The target is a putative pre-16S rRNA nuclease from Pseudomonadota: MTAGSATVLAFDYGERRIGVAIGNLLLREARALTVVANLNREVRFAEMGKLITEWQPERIVVGLPCHPDGTPHEMTQQAKRFGNQLNGRFGVPVFWVDERYSSVAAAAALAEAGVKVSQKTSLDAEAARIILQQYFDEHVPA

The starting binder is an antibody Fv: VH: QVQLQESGPGLVKPSQTLSLTCSFSGFSISTDDYHYGWIRQPSGKGLEWLAYILDDDEKKYNPSLKSRLTISKDTSKNQVSLKITSVTAADTAVYFCARMEQFILVYWGQGTLVTVSS VL: DIQMTQSTSSLSASVGDRVTITCRASQRISEVLAWYQQKPGKAVKLLIYYASKLRSGVPSRFSGSGSGTDYTLTISSLQQEDFATYFCQQYYKEFTTFGQGTKLEIK

Computed backbone of the complex, before any changes:
Amino acid sequence: MTAGSATVLAFDYGERRIGVAIGNLLLREARALTVVANLNREVRFAEMGKLITEWQPERIVVGLPCHPDGTPHEMTQQAKRFGNQLNGRFGVPVFWVDERYSSVAAAAALAEAGVKVSQKTSLDAEAARIILQQYFDEHVPA
Amino acid sequence: QVQLQESGPGLVKPSQTLSLTCSFSGFSISTDDYHYGWIRQPSGKGLEWLAYILDDDEKKYNPSLKSRLTISKDTSKNQVSLKITSVTAADTAVYFCARMEQFILVYWGQGTLVTVSS
Amino acid sequence: DIQMTQSTSSLSASVGDRVTITCRASQRISEVLAWYQQKPGKAVKLLIYYASKLRSGVPSRFSGSGSGTDYTLTISSLQQEDFATYFCQQYYKEFTTFGQGTKLEIK
Repeated sequence: MTAGSATVLAFDYGERRIGVAIGNLLLREARALTVVANLNREVRFAEMGKLITEWQPERIVVGLPCHPDGTPHEMTQQAKRFGNQLNGRFGVPVFWVDERYSSVAAAAALAEAGVKVSQKTSLDAEAARIILQQYFDEHVPA
Repeated sequence: QVQLQESGPGLVKPSQTLSLTCSFSGFSISTDDYHYGWIRQPSGKGLEWLAYILDDDEKKYNPSLKSRLTISKDTSKNQVSLKITSVTAADTAVYFCARMEQFILVYWGQGTLVTVSS
Repeated sequence: DIQMTQSTSSLSASVGDRVTITCRASQRISEVLAWYQQKPGKAVKLLIYYASKLRSGVPSRFSGSGSGTDYTLTISSLQQEDFATYFCQQYYKEFTTFGQGTKLEIK
């Protein structure tokens, strides 16, 4: 695995907004990157294409929402469809992370850092960071 | 209870066009749902992917065969189809269709044998 | 193209045996690999994806492992119904490719 091919993008899919995080498989540290408006299919994938062209990710991580007990969430199928479409459109392999509490954890992390929780865009990007960090923590290279 | 069934001609003469159809039951194909693919297996040989069609109807073909292949999706008939032009004996194989998540072949048909012989 | 090699074309084993089937990629595929079970006259079944994740409904005696270029499918205690051909698939690059298959014959 080369340093240039170690980039990972992660997404927190929402009906109105998609949180984006970036990380590196070698460093295994995630950071919040941006938030993308989820207006319609055309806009969504035009913005995803810009991100993928810019960062050239080796893989994509998509959070699958679940309830705190691990049962499926209403958004689970929508997130799966989003990830499958990213893979089909851009040819980048997609990995899943079952998420719990990511919105609560994102709010707590932002409050600790002094960011107002009412800034929804900051929360979405931080939720994506948490998803990516969970992926790194759970997927230890053999 | 998603089921896929391939149908084809059984026997095709060289230089003709091979037409295959995959019919779905227990599931209605639509725009923005899944990817669909065709794979073949010549007798005593491994599997070879042929083509797939994405949820938005973008099509991708095996580069070694792409000039001869056409894949299509017809939601009104609940079918995915494959055509292979100018067939030779090398096209004799069992042909499978599949419904895919990413490029993972989650549901497969049982396969249909096509023999190319004069 | 990424070539997938299954060095063993046929294996014989008895019920209860532990069986390991190997698959090697011609380059690193980042664990983006699936395993399938093929029986004559039946639809092919997906067993494992992402190298080690078991598909829902597949018996826990099946497991997958590996990284980089080397991957394995293990059946921990072979059952009568496990007689089949097993093949791997890389789906790391846009042009997916398959191993040639390993036929598992039960003595």

The site centers on a helical stretch of the target carrying Arg81, Asn84, Gln85, Asn87, Gly88 and Arg89. Around it lie Arg41 in another helix, Glu58 and Pro93 in loops, and Val94 and Phe95 in a strand. VH mainly faces the helices, and VL the loops and strand.

Residues are numbered sequentially along each chain, not by an antibody scheme. All structures and binding effects here are computed predictions, not laboratory measurements.

## Variant 1: VH Asp56 to Trp

In the starting design, Asp56 of CDR-H2 rests against target Arg41 and forms salt bridges with it and Arg89. The predicted consequence of the swap is weakened binding. Trp has no reliable placement to inspect, but losing a negative charge beside these arginines is a likely cause. The starting design remains the current lead.

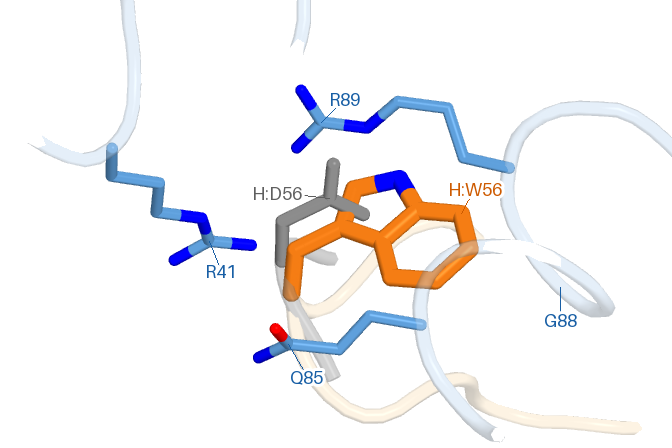
VH Asp56 to Trp, with the old side chain in gray, the new one in orange, and target Arg41, Gln85, Gly88 and Arg89 in blue. These views use one predicted model apiece and draw its polar contacts as dashes; only those that persist from model to model count as bonds in the text.

## Variant 2: VH Asp56 to Asn

The same arginine-bridging Asp becomes its neutral amide. With Asn in place, predicted binding falls, and the swap is dropped. The geometry is again uncertain, but Asn is close to Asp in size, which points to charge as the missing ingredient.

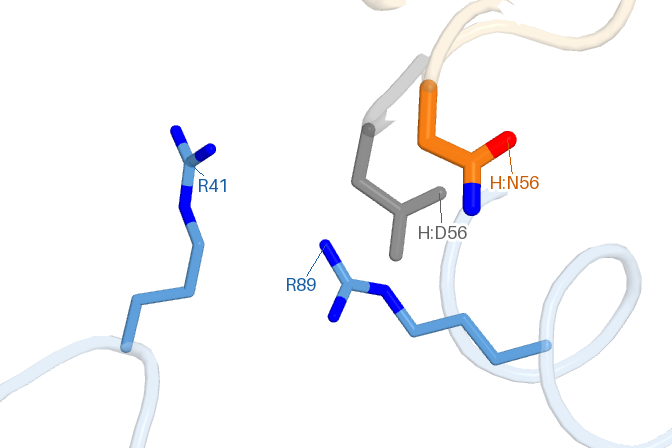
VH Asp56 to Asn, with target Arg41 and Arg89.

## Variant 3: VL Val32 to Asn

Val32 in CDR-L1 lies against target Pro93 and Phe95. The swap is predicted to stabilize the complex, and this variant becomes the current lead.

Asn keeps only the Pro93 contact. Elsewhere, VH Tyr52 gains a hydrogen bond to the backbone of target Gly88, while VL Tyr50 loses its bond to the backbone of target Val94. The benefit may come from a small shift in how the whole Fv sits.

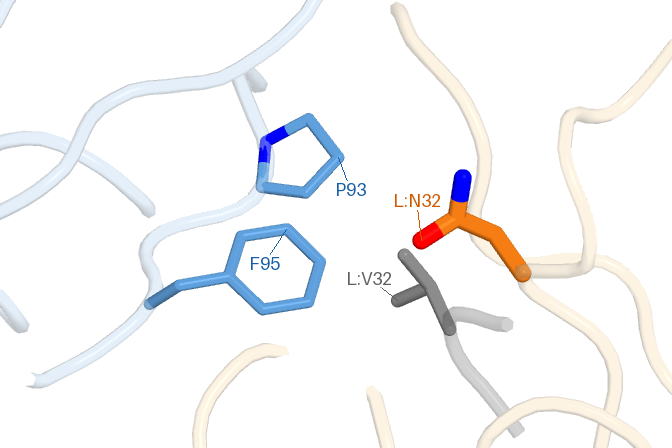
VL Val32 to Asn, with target Pro93 and Phe95.

## Variant 4: VL Tyr92 to Lys

In the current lead, Tyr92 of CDR-L3 leans on target Glu58. If this swap is made, the Fv is expected to bind far worse, so Tyr stays. Although Lys could in principle pair with the glutamate, no dependable arrangement emerges. Partly burying a charge may cost more than that pairing returns.

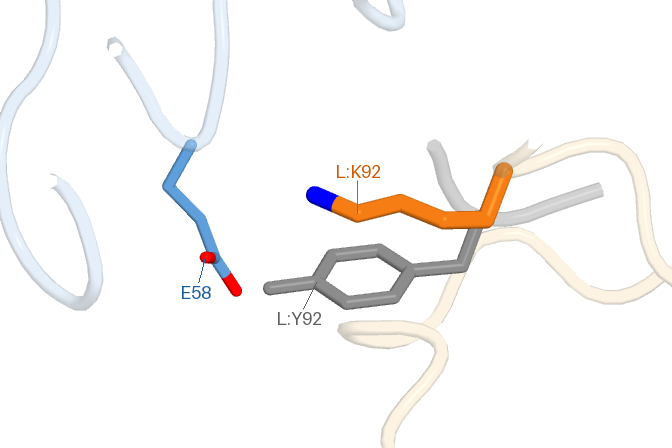
VL Tyr92 to Lys, with target Glu58.

## Variant 5: VH Asp56 to Tyr

Asp56 still bridges target Arg41 and Arg89. The computed consequence of Tyr is greatly weakened binding, and the current lead stands. The new contacts are unclear; presumably a neutral ring cannot replace the carboxylate's attraction to the arginines.

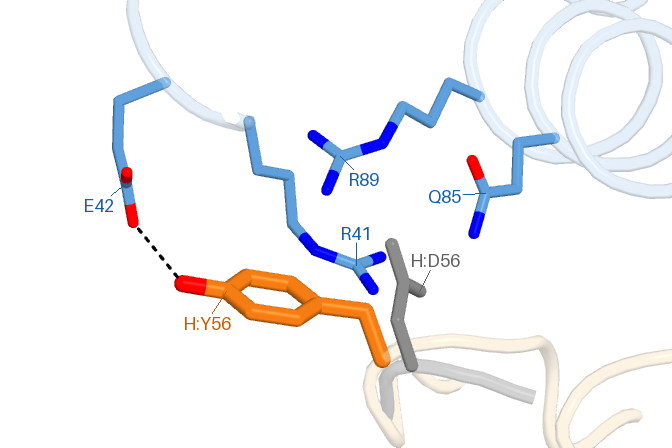
VH Asp56 to Tyr, with target Arg41, Glu42, Gln85 and Arg89.

## Variant 6: VH His35 to Arg

His35 in CDR-H1 touches target Asn84 and Gly88 and hydrogen-bonds to Asn87 and the Asn84 backbone. With Arg in place, modelled binding falls, so His is retained.

Arg keeps the hydrogen bonds but loses the packing. VH Tyr52, Asp55 and Glu58 also lose interactions with the helix, while VL Ser30 and Tyr50 gain hydrogen bonds to the target. The longer side chain probably disturbs the close fit of VH.

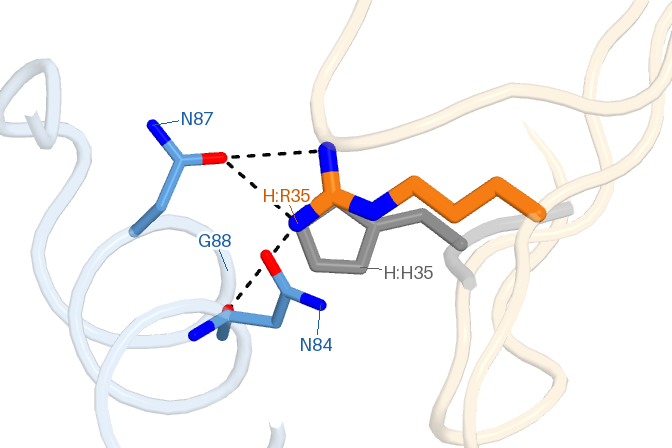
VH His35 to Arg, with target Asn84, Asn87 and Gly88.

## Variant 7: VH Leu54 to Asn

Leu54 in CDR-H2 covers target Gln85 and Gly88. The swap is predicted to destabilize the complex severely and is set aside. No trustworthy structure results. Glycine leaves the helix backbone exposed, and a nonpolar side chain likely covers that patch more favorably than an amide that must shed water.

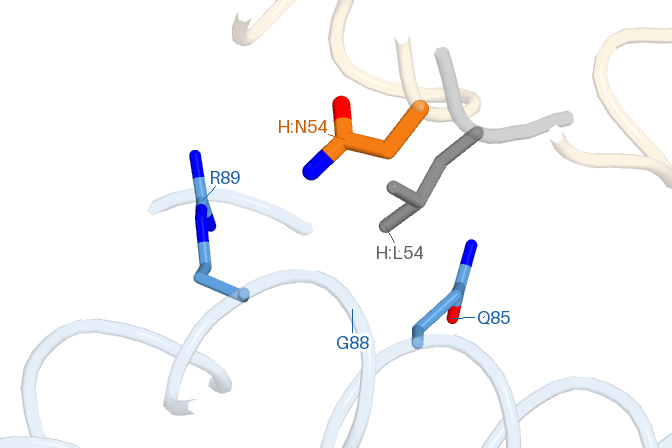
VH Leu54 to Asn, with target Gln85, Gly88 and Arg89.

## Variant 8: VH Asp32 to Ser

Asp32 in CDR-H1 hydrogen-bonds through its backbone to target Arg81. If Ser replaces it, the Fv is predicted to bind better, and this becomes the current lead.

Ser makes no consistent contact with the target, though VH Asp56 gains a hydrogen bond to target Gln85. The local contacts do not explain the improvement, which may be an indirect effect of loop positioning.

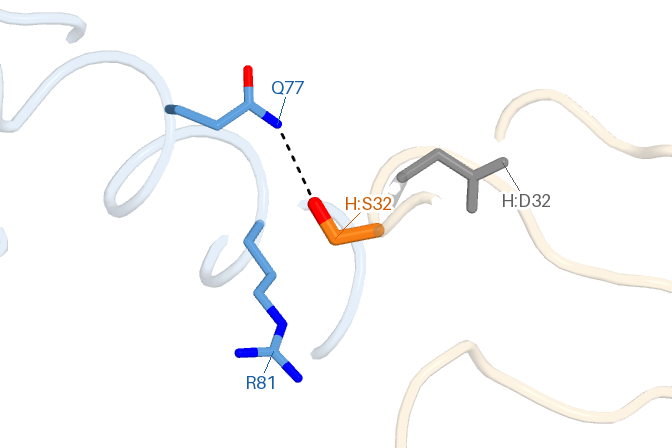
VH Asp32 to Ser, with target Gln77 and Arg81.

## Variant 9: VH Gln102 to Leu

Gln102 in CDR-H3 fits against target Asn87 and Val94, hydrogen-bonding to the former and to the backbone of the latter. The predicted consequence of Leu is much weaker binding, so Gln stays. Leu cannot be placed with confidence, but its side chain can form neither bond, which likely accounts for the loss.

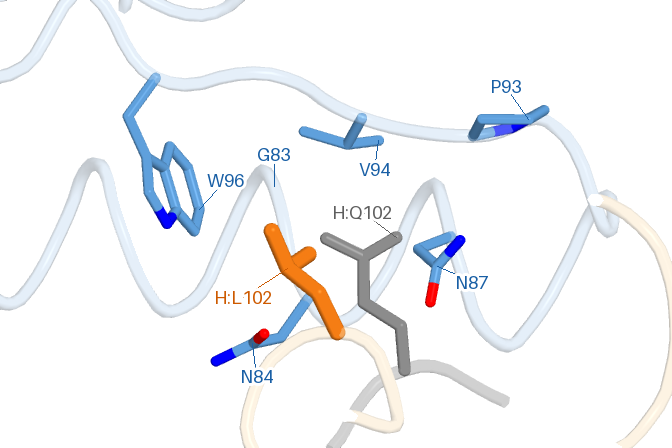
VH Gln102 to Leu, with target residues including Asn84, Asn87, Val94 and Trp96.

## Variant 10: VL Tyr92 to Leu

Tyr92 now both touches and hydrogen-bonds to target Glu58. With Leu in place, computed binding stays about level, and the current lead is kept. Leu only grazes target Glu58, Gly91 and Pro93. The Tyr hydrogen bond therefore seems dispensable when another sizeable, uncharged side chain fills the position.

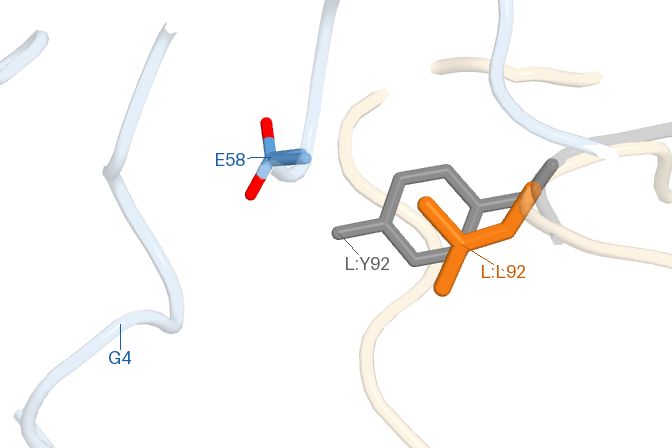
VL Tyr92 to Leu, with target Gly4 and Glu58.

## Variant 11: VL Tyr92 to Asp

The same Tyr, bonded to target Glu58, becomes a short acid. The swap destabilizes the modelled complex and is not kept. Asp makes only glancing contact with target Gly91 and Pro93, and Glu58 may repel it. Taken with Lys and Leu, this suggests that the position disfavors either charge.

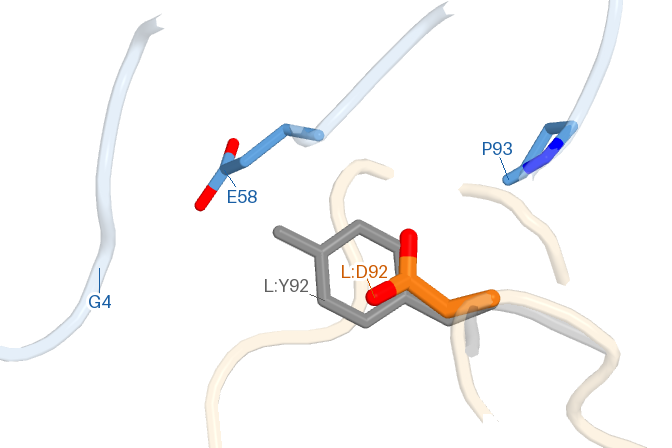
VL Tyr92 to Asp, with target Gly4, Glu58 and Pro93.

## Variant 12: VL Arg28 to Tyr

Arg28 in CDR-L1 forms a salt bridge with target Glu58. If Tyr replaces it, the Fv is expected to bind about equally well, and the current lead keeps Arg. Tyr lies along target Thr2, Ala3, Gly4 and Glu58 and hydrogen-bonds to that glutamate, plausibly offsetting the lost ion pair.

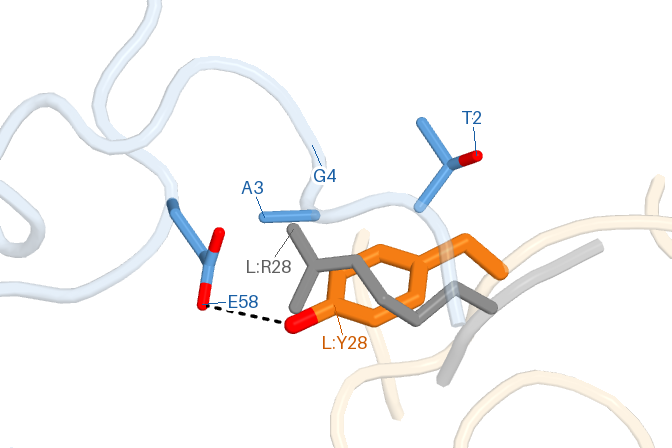
VL Arg28 to Tyr, with target Thr2, Ala3, Gly4 and Glu58.

## Variant 13: VH Asp56 to Thr

Besides bridging target Arg41 and Arg89, Asp56 now hydrogen-bonds to target Gln85 and, through its own backbone, to Arg41. The modelled consequence of Thr is sharply weakened binding, so Asp stays. The bound arrangement is uncertain. Neutral replacements of quite different shapes have all fared worse, strengthening the case for charge.

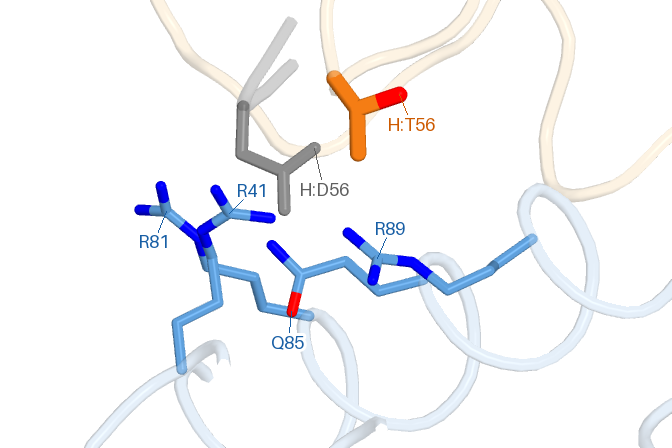
VH Asp56 to Thr, with target Arg41, Arg81, Gln85 and Arg89.

## Variant 14: VH Glu58 to Trp

VH Glu58, in CDR-H2, lies against target Arg89 and forms a salt bridge with it. With Trp in place, predicted binding rises, and the variant becomes the current lead.

The indole spans target Gly88 and Arg89. VH Asp33 gains a hydrogen bond to target Asn84, and VH Phe103 reaches Gly88. VH Asp56 trades its bond to target Gln85 for packing, and VH Lys60 loses its hold on Arg89. A broad ring over the glycine and arginine apparently outweighs the lost polar contacts, perhaps because Asp56 still balances that charge.

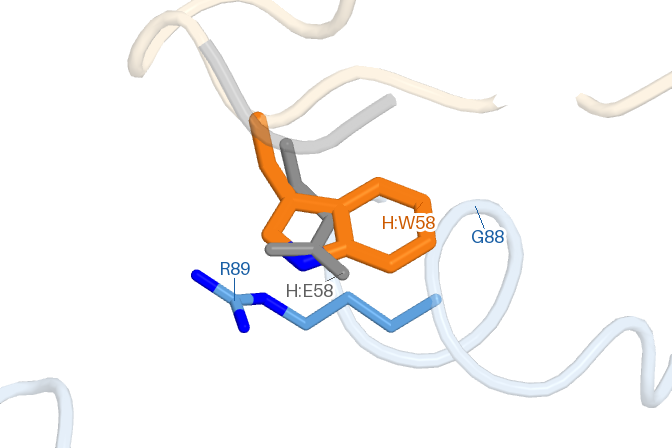
VH Glu58 to Trp, with target Gly88 and Arg89.

## Variant 15: VH Leu54 to Thr

Leu54 still sits over target Gln85 and Gly88. The swap is computed to destabilize the complex, so Leu stays. Thr reaches only Gly88. VH Ser32 replaces VH Asp33 against target Arg81, and VH Asp33 and His35 lose hydrogen bonds to target Asn84. The shorter, more polar side chain probably seats the helix less well.

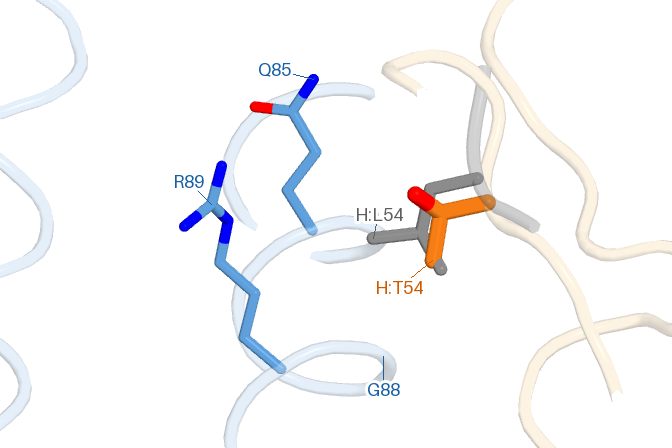
VH Leu54 to Thr, with target Gln85, Gly88 and Arg89.

## Variant 16: VH Gln102 to Tyr

Gln102 still links target Asn87 and the Val94 backbone. If Tyr takes its place, the Fv is predicted to bind far worse, and the swap is dropped.

The ring contacts target Asn87 and Trp96 but reproduces neither hydrogen bond, and VH Asp33 loses contacts with target Arg81 and Asn84. As with Leu, the missing amide is the likely cause.

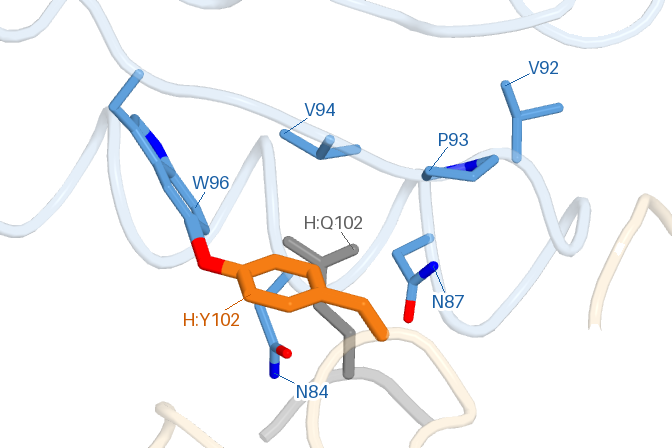
VH Gln102 to Tyr, with target residues including Asn87, Val94 and Trp96.

## The final lead and what the predictions favor

The best design is variant 14, which carries VL Val32 to Asn, VH Asp32 to Ser and VH Glu58 to Trp: VH: QVQLQESGPGLVKPSQTLSLTCSFSGFSISTSDYHYGWIRQPSGKGLEWLAYILDDDWKKYNPSLKSRLTISKDTSKNQVSLKITSVTAADTAVYFCARMEQFILVYWGQGTLVTVSS VL: DIQMTQSTSSLSASVGDRVTITCRASQRISENLAWYQQKPGKAVKLLIYYASKLRSGVPSRFSGSGSGTDYTLTISSLQQEDFATYFCQQYYKEFTTFGQGTKLEIK

It is predicted to bind far better than the start, and its interface is modelled with confidence.

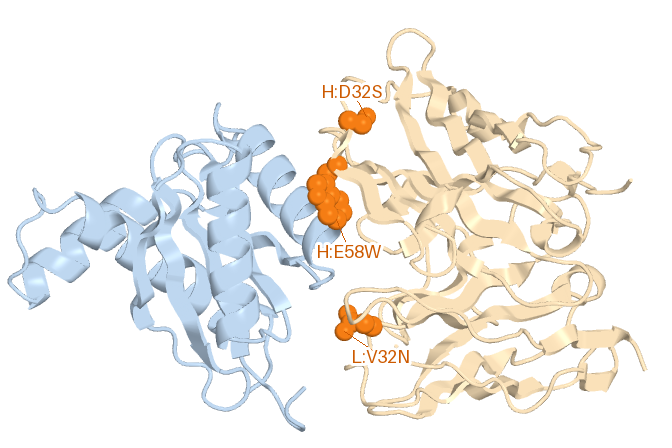
The final complex, with the target in pale blue, the binder in pale orange, and side chains that differ from the start as orange spheres.

The predictions favor a binder that closely covers the helix around target Gly88, with nonpolar Leu at VH 54, a broad aromatic at VH 58 and compact His at VH 35. Polar anchors flank this patch: Asp at VH 56 pairs with target Arg41 and Arg89, and Gln at VH 102 bonds to target Asn87 and the Val94 backbone.

Toward the edges, the predictions prefer Ser to Asp at VH 32 and Asn to Val at VL 32, possibly for indirect reasons. They accept Arg or Tyr at VL 28 and Tyr or Leu at VL 92. They disfavor a neutral residue at VH 56, small polar residues at VH 54, Arg at VH 35, loss of the amide at VH 102, and either charge at VL 92.